# Designing an antibody Fv against MJ0206

The target is the uncharacterized protein MJ0206 from Methanocaldococcus jannaschii.

Target sequence: MEFIIKAKGHKNVSATHKTTLEITKEDYLTPTGHCIIGIDADKSMTDFSEEFKEKLRNAKKIIVEIEVEGIKDTIIGEGHKDLILNHPTDMVIRKSNYICPRTLMINANKSAKDINREIVKKLKEGKELIFKIIV

Starting heavy and light chains, each numbered sequentially: VH: QVQLVQSGAEVKKPGASVKVSCKGSGYNFDDYNLHWVRQAPGQRLEWIGEIFPHDGDPKYNQKFKGRVTLTVDISASTAYMELSSLRSEDTAVYYCARLFYYDEEDDEDIWGQGTLVTVSS VL: DVVMTQSPLSLPVTPGEPASISCRSSQSLLDRYGISLLNWYLQKPGQSPQLLIYGASNLFSGVPDRFSGSGSGTDFTLKISRVEAEDVGVYYCMQYHYLPFTFGQGTKVEIK

Computed backbone of the complex, before any changes:
């Protein structure tokens, strides 16, 4: 099952956060928002069907594929029964096992600092981000 | 221990360039943003720019656009700030720093010792 | 650029007395989480700046609890409950919500 979100880069994308990666529906990014790689997302967790939320909660493996202008990167992590999956604007990939309303997945193998830096360069130019969640 | 050690004082003539080095030790150099800040005598601190060593892509204060270049040598754990077309107003102490922010998991606020650059005719 | 304005610029104090420093920004420093992106630094004579307060009100590790920060949005205050001799130097606020990061003029605290 797949869920596709489109977002935009921003000149302030740094993608230097050591433990998290985030996309948001909000339309701004401060220079110290080091985990945020995409703004103006067209969907949030409130757009997940209840079936999709249950698949995420039960998943031993969640795959997120990030694509900017044909360049791809892949993030692998886990679901958890306690995932809330209801934040109206934000979703966060975590290397840790911390769960809050913003948490999409835990125990991820990559955070913002670990994604392909050619993607980050294009995101700093404001290019479109395709964020695909596969469960 | 985490340290930032800068190159020594420089005296330059107007129109010249200066290159200040900043060597990091005691931490993984390529994991943290490095900032450059200057302070003219009796004046406030002024942010020059930052660079993330992992991607080598700097951000600059537009005040210095075209005159400042930030670079890194990851293998030497050393960052460089080069300022060209020097003017007397560029006389200042130049700092490199790892800045601590609210939204970072960083637990360090580390400043280099400062490098005095004097621009005089 | 965001203008940071400190008051007073010079603050002579008697040891053991409280001190208060104001910082005002020309734009709101509130981020999307309601946190004000403002730090306070002390620069002791002949030294590099050192962090005291981050995010307007959070005491940095190792800083004495006689220091406190308050305020939100555009108006901020640093307080020292009882000034000690080691607290002399120049205090700066810095905003990091907008590029370029900008500092206040500094407040020179000295023993009278």
């Amino acid at each position: 099952m797949e869920f596709i979100i489109k977002a935009k880069g921003h000149k302030n994308v740094s993608a230097t956060h050591k433990t998290t990666l985030e996309i948001t529906k909000e339309d701004y990014l401060t220079p110290t928002g080091h985990c945020i790689i995409g703004i103006d997302a067209d969907k949030s967790m409130t757009d997940f069907s209840e079936e999709f939320k249950e698949k995420l909660r039960n998943a031993k493996k969640i795959i997120v594929e990030i694509e900017v202008e044909g360049i791809k990167d892949t993030i692998i992590g886990e679901g958890h029964k306690d995932l809330i999956l209801n934040h109206p604007t934000d979703m966060v990939i975590r290397k840790s096992n911390y769960i809050c309303p913003r948490t999409l997945m835990i125990n991820a193998n990559k955070s913002a600092k670990d994604i392909n830096r050619e993607i980050v360069k294009k995101l700093k130019e404001g290019k479109e981000l395709i964020f695909k969640i596969i469960v | 221990q985490v340290q930032l050690v800068q190159s020594g004082a420089e005296v330059k003539k107007p129109g010249a360039s200066v290159k200040v080095s900043c060597k990091g030790s005691g931490y993984n150099f390529d994991d943290y943003n490095l900032h450059w800040v200057r302070q003219a005598p009796g004046q406030r601190l002024e942010w020059i720019g930052e660079i993330f060593p992992h991607d080598g892509d700097p951000k600059y204060n537009q005040k210095f656009k075209g005159r400042v270049t930030l670079t890194v040598d990851i293998s030497a754990s050393t960052a460089y700030m080069e300022l060209s077309s020097l003017r007397s107003e560029d006389t200042a102490v130049y700092y490199c720093a790892r800045l601590f922010y609210y939204d970072e998991e960083d637990d360090e606020d580390i400043w280099g010792q400062g490098t005095l650059v004097t621009v005089s005719s | 650029d965001v203008v940071m304005t400190q008051s007073p610029l010079s603050l002579p104090v008697t040891p053991g007395e409280p001190a208060s420093i104001s910082c005002r920004s020309s734009q709101s420093l509130l981020d999307r989480y309601g946190i004000s992106l403002l730090n306070w630094y002390l620069q002791k004579p002949g030294q590099s700046p050192q962090l005291l307060i981050y995010g307007a009100s959070n005491l940095f590790s190792g800083v004495p609890d006689r220091f406190s920060g308050s305020g939100s949005g555009t108006d901020f205050t640093l307080k020292i409950s009882r000034v000690e001799a080691e607290d002399v130097g120049v205090y700066y606020c810095m905003q990091y919500h907008y590029l370029p990061f900008t500092f206040g003029q500094g407040t020179k605290v000295e023993i009278k």

All structures and shifts in binding described here are computer predictions, not laboratory measurements.

## Heavy E104W, light A56G and light Y96D

Do heavy E104W, light A56G and light Y96D reduce how well the binder holds the target? Yes, the predicted hold is reduced, so the starting design remains the parent.

In the parent, heavy Glu104 hydrogen-bonds to target His34 and rests against it, light Tyr96 lies against target Thr32, and light Ala56 has no consistent contact. The mutant cannot be placed reliably on the target, and no single change can be blamed.

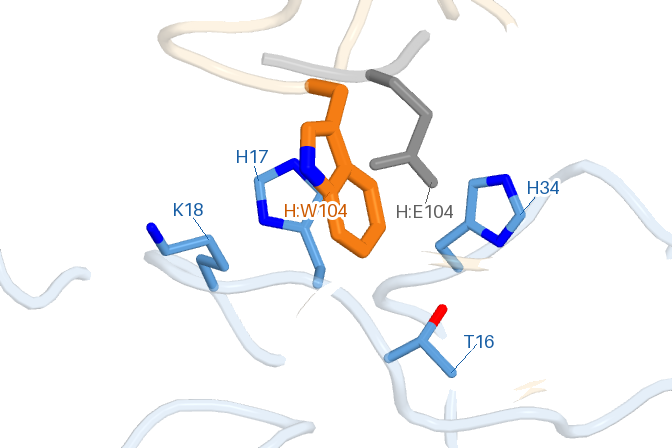
Heavy E104W, with the old side chain gray, the new one orange, and target Thr16, His17, Lys18 and His34 blue. Throughout, dashed lines are the polar contacts of just the one model drawn; a bond that most other predictions lack is treated as absent in the text.

## Light Y33W

How would light Y33W change the interaction with the target? It is predicted to weaken it, and the parent stays.

Light Tyr33 hydrogen-bonds to target Glu22 and Arg102 and leans on the arginine. Tryptophan is bulkier and lacks the hydroxyl, so it may suit this polar spot poorly, though the mutant yields no dependable structure to check.

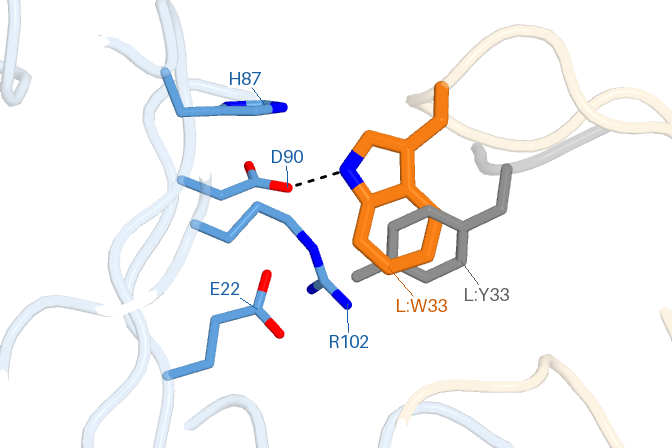
Light Y33W near target Glu22, His87, Asp90 and Arg102.

## Heavy D57E

Does heavy D57E cost us anything in binding? No, predicted binding holds about level, and the parent is kept.

Heavy Asp57 forms a salt bridge with target Lys124, which the longer glutamate only grazes. Other contacts shift, including a new salt bridge from heavy Glu105 to target Arg94 that may offset the loss.

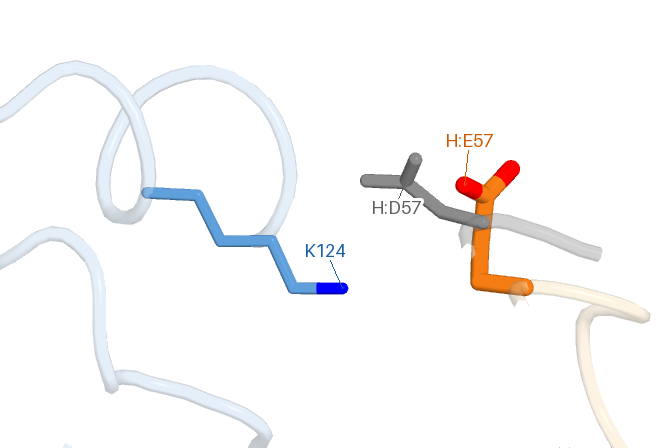
Heavy D57E beside target Lys124.

## Light R32H and L99Y

Do light R32H and L99Y loosen the binder's hold? No, the modelled hold becomes firmer, and this mutant becomes the parent.

Light His32 gives up arginine's salt bridges to target Glu22 and Asp90, but hydrogen-bonds to Asp90 and stays against Glu26 and Tyr28. Light Tyr99 keeps leucine's contact with target Pro31 and also reaches Asn12. That wider reach could explain the gain, but the changes are not separated here.

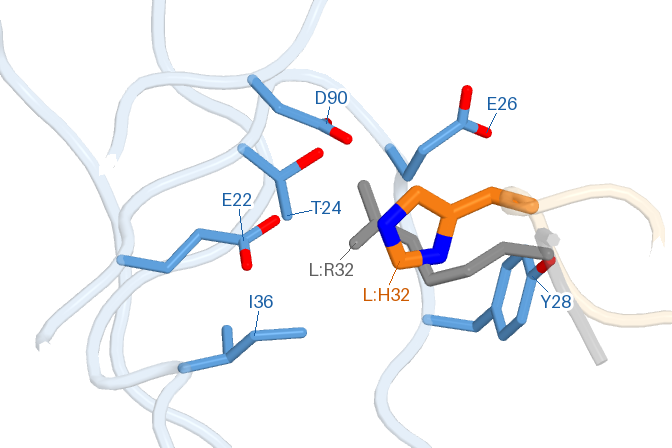
Light R32H among target Glu22, Thr24, Glu26, Tyr28, Ile36 and Asp90.

## Heavy H54F, light H32R and light H97N

How would heavy H54F, light H32R and light H97N alter the interaction? They are expected to strengthen it, and all three are carried forward.

Heavy His54 only brushes target Lys113, whereas phenylalanine lies against Lys113 and Arg117, whose long carbon stems can support a ring. Heavy Asp30 also gains a salt bridge to that lysine. The restored light Arg32 pairs with target Glu22, Glu26 and Asp90, though it approaches the like-charged Arg102. Light Asn97 retains little of histidine's contact with target Thr30. The credit belongs to the combination.

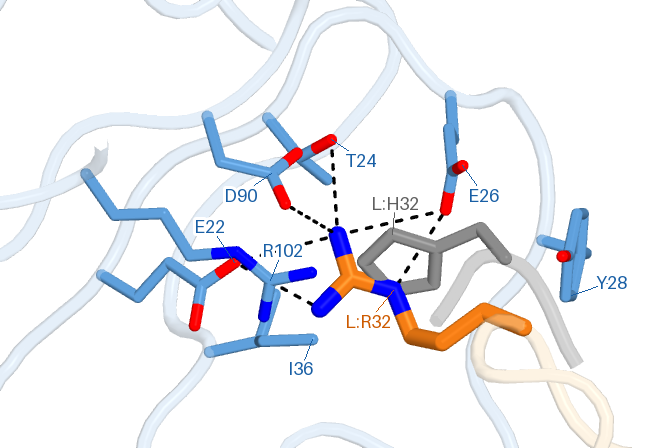
Light H32R with target residues including Glu22, Glu26, Asp90 and Arg102.

## Light Y99N

Does light Y99N cost us any binding? Yes, a great deal of predicted binding is lost, and the parent stays.

Light Tyr99 rests on target Asn12 and Pro31, while the small, polar asparagine scarcely reaches the proline. Aromatic rings stack well against proline, so losing that surface is the likely cause.

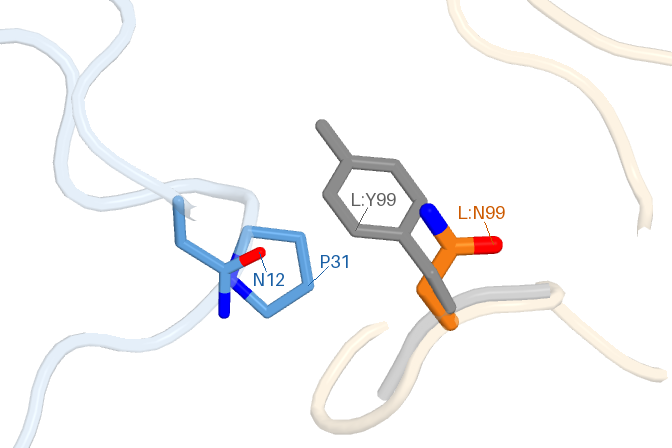
Light Y99N beside target Asn12 and Pro31.

## Light L37D

Does light L37D reduce the binder's grip on the target? No, the computed grip becomes firmer, making this mutant the new parent.

Leucine and aspartate alike only skim target Thr30 and Thr32. The change puts a charge in place of a hydrophobic side chain at the fringe of the interface, but the contacts do not explain the gain.

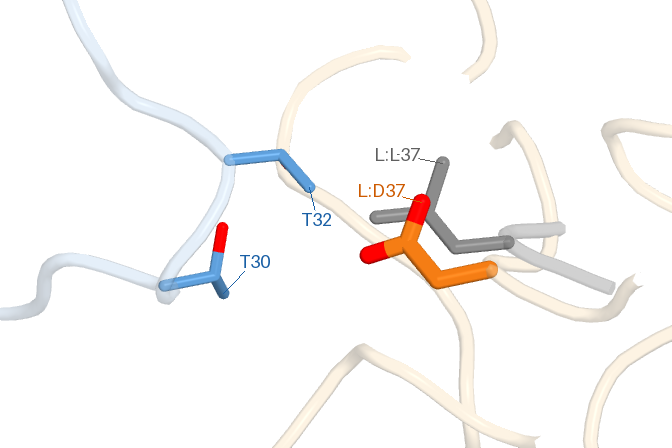
Light L37D near target Thr30 and Thr32.

## Light Y99F

How would light Y99F affect the interaction? By prediction, it likely wouldn't change it, and the parent keeps tyrosine.

Phenylalanine covers target Asn12 and Pro31 just as tyrosine does. Set beside the asparagine mutant, this suggests that the ring matters and the hydroxyl is dispensable.

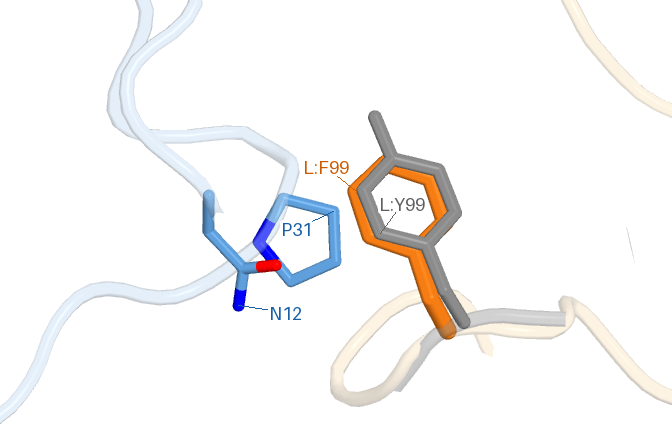
Light Y99F with target Asn12 and Pro31.

## Heavy P58T, light R32H and light N58T

Do heavy P58T, light R32H and light N58T cost us anything? No, modelled binding holds about steady, and the parent is unchanged.

Position 58 makes no lasting target contact in either chain, before or after. Light His32 loses arginine's salt bridges but still lies against target Glu26, Tyr28 and Ile36, and hydrogen-bonds to Glu26 and the Tyr28 backbone. Those bonds, with a new one from light Tyr33 to target Glu22, may compensate.

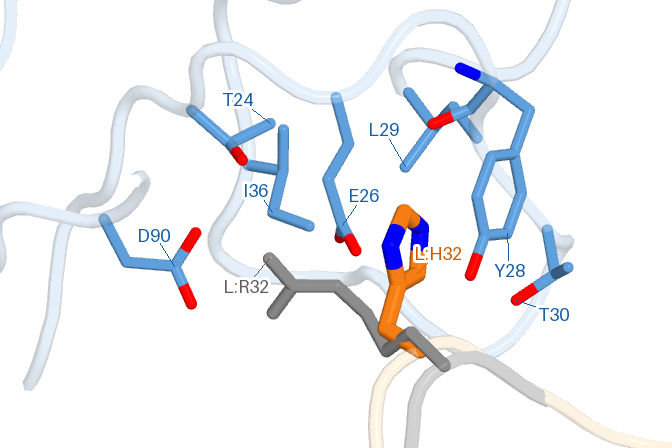
Light R32H with target residues including Glu26, Tyr28, Ile36 and Asp90.

## Light Y98H

Does light Y98H weaken the hold on the target? No, the predicted hold is essentially unaffected, and the parent stays.

Either ring makes only glancing contact with target Pro31, so there is probably little to gain or lose in this swap.

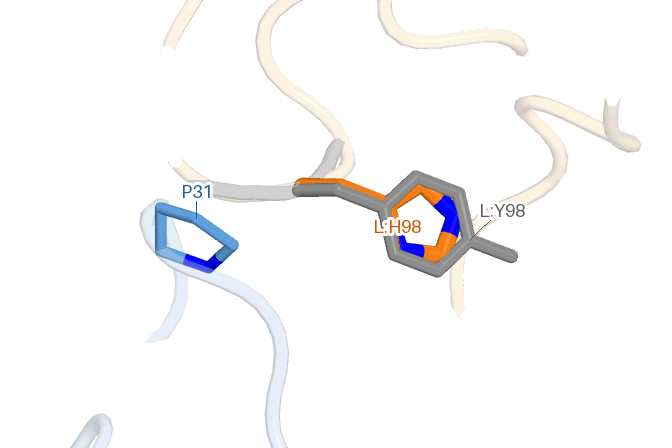
Light Y98H beside target Pro31.

## Heavy E104W and light R32H

How would heavy E104W with light R32H change the interaction? It is expected to stay much the same, and neither change is kept.

Heavy Glu104 hardly meets target His34 in this parent, and tryptophan merely brushes target Thr19, Thr20 and Arg94, so its bulk seems to go unused. Light His32 again trades salt bridges for hydrogen bonds while staying against target Glu26, Tyr28 and Ile36.

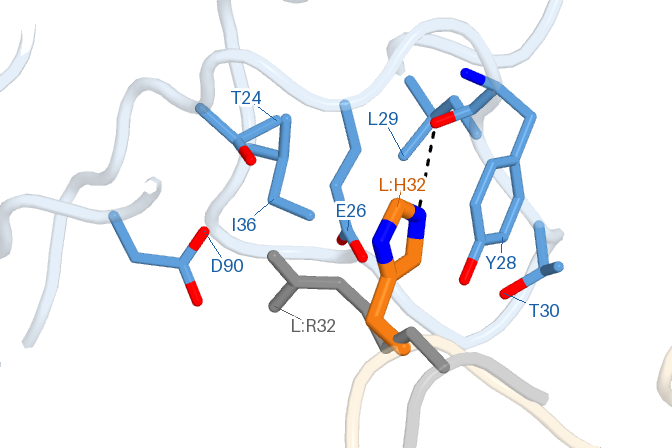
Light R32H amid target Thr24, Glu26, Tyr28, Leu29, Thr30, Ile36 and Asp90.

## Light Y33E and Y98Q

Do light Y33E and Y98Q carry a cost in binding? Yes, a slight one is predicted, and the parent stays.

Light Tyr33 by now only grazes target Glu22 and Arg102, and glutamate makes no stable contact. Light Gln98 remains marginal, skimming target Asn12 as well as Pro31. The dip may come indirectly from neighbouring light Arg32, which loses its hydrogen bond to target Thr24 and its packing against Glu26.

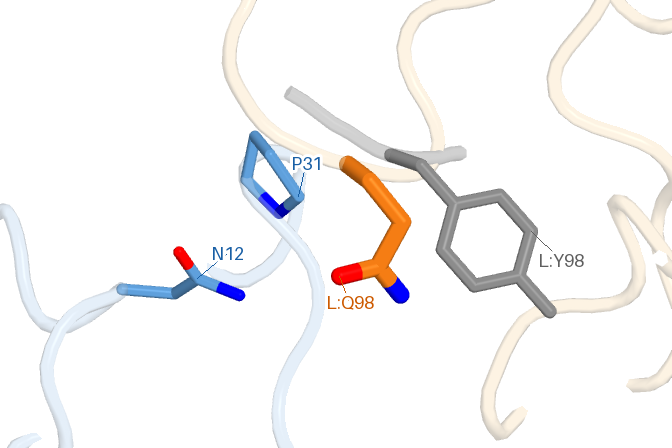
Light Y98Q near target Asn12 and Pro31.

## Heavy D30V and light Y99F

Do heavy D30V and light Y99F reduce how well the binder holds on? Yes, the computed hold is reduced, and both are dropped.

Valine cannot replace the salt bridge from heavy Asp30 to target Lys113, and heavy Phe52 also loses contact with that lysine. Light Phe99 still covers target Asn12 and Pro31. Since Y99F alone is about neutral in the same parent, D30V is the probable cause.

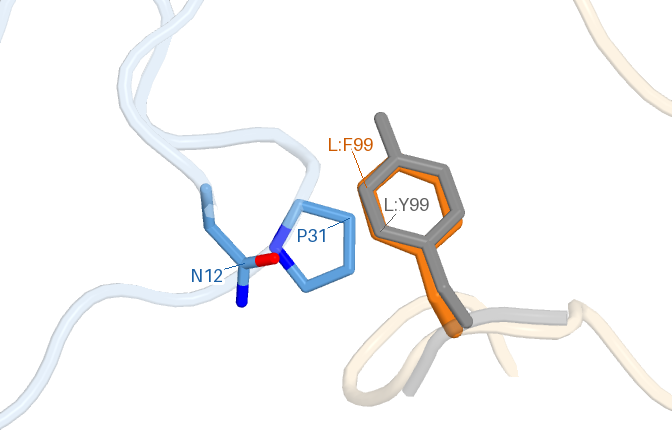
Light Y99F next to target Asn12 and Pro31.

## Heavy N33H and light R32Y

What would heavy N33H and light R32Y do to the interaction? They likely wouldn't change its predicted strength, so the parent stays.

Heavy His33 settles against target Thr16 and His34, which asparagine only brushes, and hydrogen-bonds to Thr16. Light Tyr32 forfeits the salt bridges but hydrogen-bonds to target Glu22 and keeps the packing with Glu26, Tyr28 and Ile36. Heavy Glu104 gains salt bridges to target Arg94 and Arg102, so gains and losses may cancel.

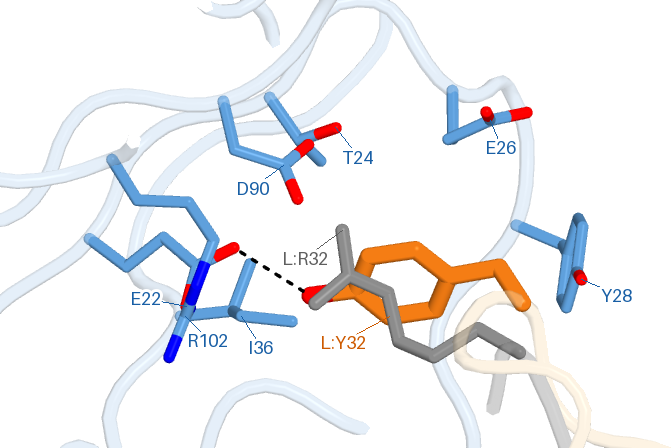
Light R32Y with target residues including Glu22, Glu26, Tyr28 and Ile36.

## Heavy D30Y, heavy E104Y and light F101Y

Do heavy D30Y, heavy E104Y and light F101Y cost us binding? Yes, the predicted loss is large, and the parent stands.

In the parent, heavy Asp30 pairs with target Lys113, heavy Glu104 grazes target His34, and light Phe101 sits against target Pro31. No trustworthy arrangement emerges for the mutant. Removing the charge at heavy position 30 may contribute, as with valine, but the other changes cannot be cleared.

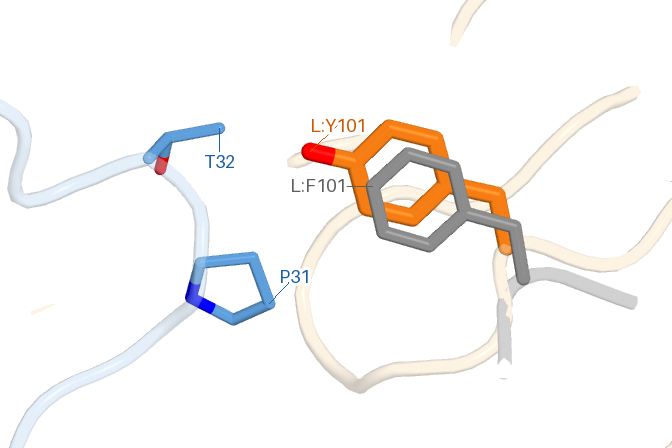
Light F101Y near target Pro31 and Thr32.

## Heavy F54H

Does heavy F54H loosen the hold on the target? Yes, the modelled hold is reduced, and phenylalanine stays.

Histidine still lies against target Lys113 and Arg117 and even adds a hydrogen bond to the Lys113 backbone. However, heavy Asp30 loses its salt bridge to that lysine, and heavy Tyr32 its hydrogen bond to target Lys18. The less polar ring may suit the carbon stems better and support these surrounding contacts.

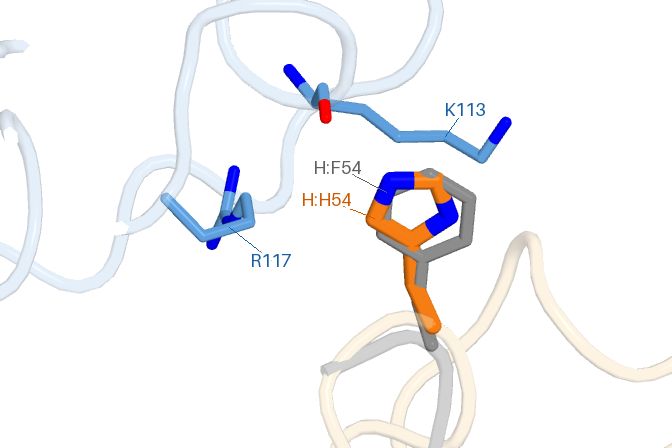
Heavy F54H beside target Lys113 and Arg117.

## Heavy F54D and light R32W

How would heavy F54D and light R32W change the interaction? They are predicted to weaken it greatly, and the parent is retained.

Heavy Asp54 exchanges the ring's packing for a salt bridge to target Lys113, while heavy Asp30 loses its own. Light Trp32 spreads onto target Leu29 and Thr30 but gives up arginine's charge pairing, and light Tyr99 slips off target Asn12. The F54H result suggests that losing phenylalanine contributes, though tryptophan's share is unknown.

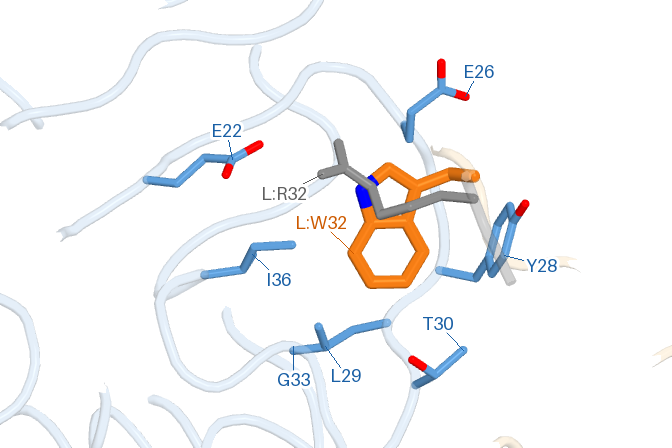
Light R32W with target residues including Glu26, Tyr28, Leu29, Thr30 and Ile36.

## Heavy H54F with light L37D, H97N and L99Y

The best design overall carries these four changes, with light Arg32 back as it began. Its predicted binding is far better than the starting design's, and its interface is modelled with moderate confidence.

Final sequences: VH: QVQLVQSGAEVKKPGASVKVSCKGSGYNFDDYNLHWVRQAPGQRLEWIGEIFPFDGDPKYNQKFKGRVTLTVDISASTAYMELSSLRSEDTAVYYCARLFYYDEEDDEDIWGQGTLVTVSS VL: DVVMTQSPLSLPVTPGEPASISCRSSQSLLDRYGISDLNWYLQKPGQSPQLLIYGASNLFSGVPDRFSGSGSGTDFTLKISRVEAEDVGVYYCMQYNYYPFTFGQGTKVEIK

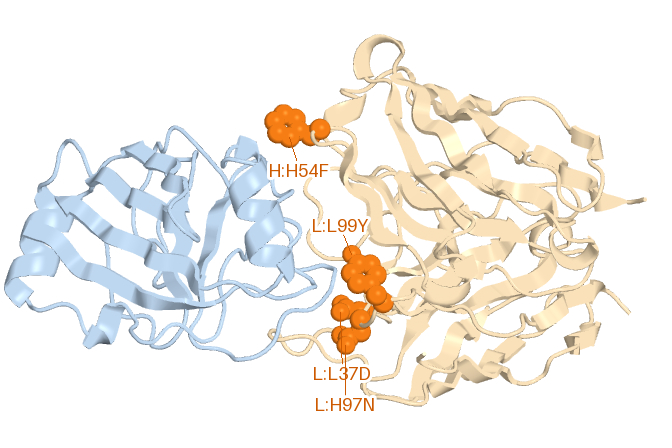
The whole final complex, with the target pale blue, the binder pale orange and the side chains that differ from the start as orange spheres.

## What this target wants from a binder

At the target's helical Lys113 and Arg117, the predictions favor a nonpolar ring surrounded by acids: heavy Phe54 lies against both, heavy Asp30 and Asp31 pair with the lysine, and heavy Asp55 with the arginine. At target Asn12 and Pro31, they favor an aromatic residue at light position 99, either tyrosine or phenylalanine. They also prefer aspartate to leucine at light position 37, for no evident reason.

Light position 32 is more accommodating. Arginine complements the target's acidic patch, but histidine and tyrosine, tried only alongside other changes, keep the packing against target Glu26, Tyr28 and Ile36 with similar predicted binding.

The predictions argue against asparagine at light position 99, tryptophan at light position 33, polar replacements for heavy Phe54 and, probably, removing the acid at heavy position 30.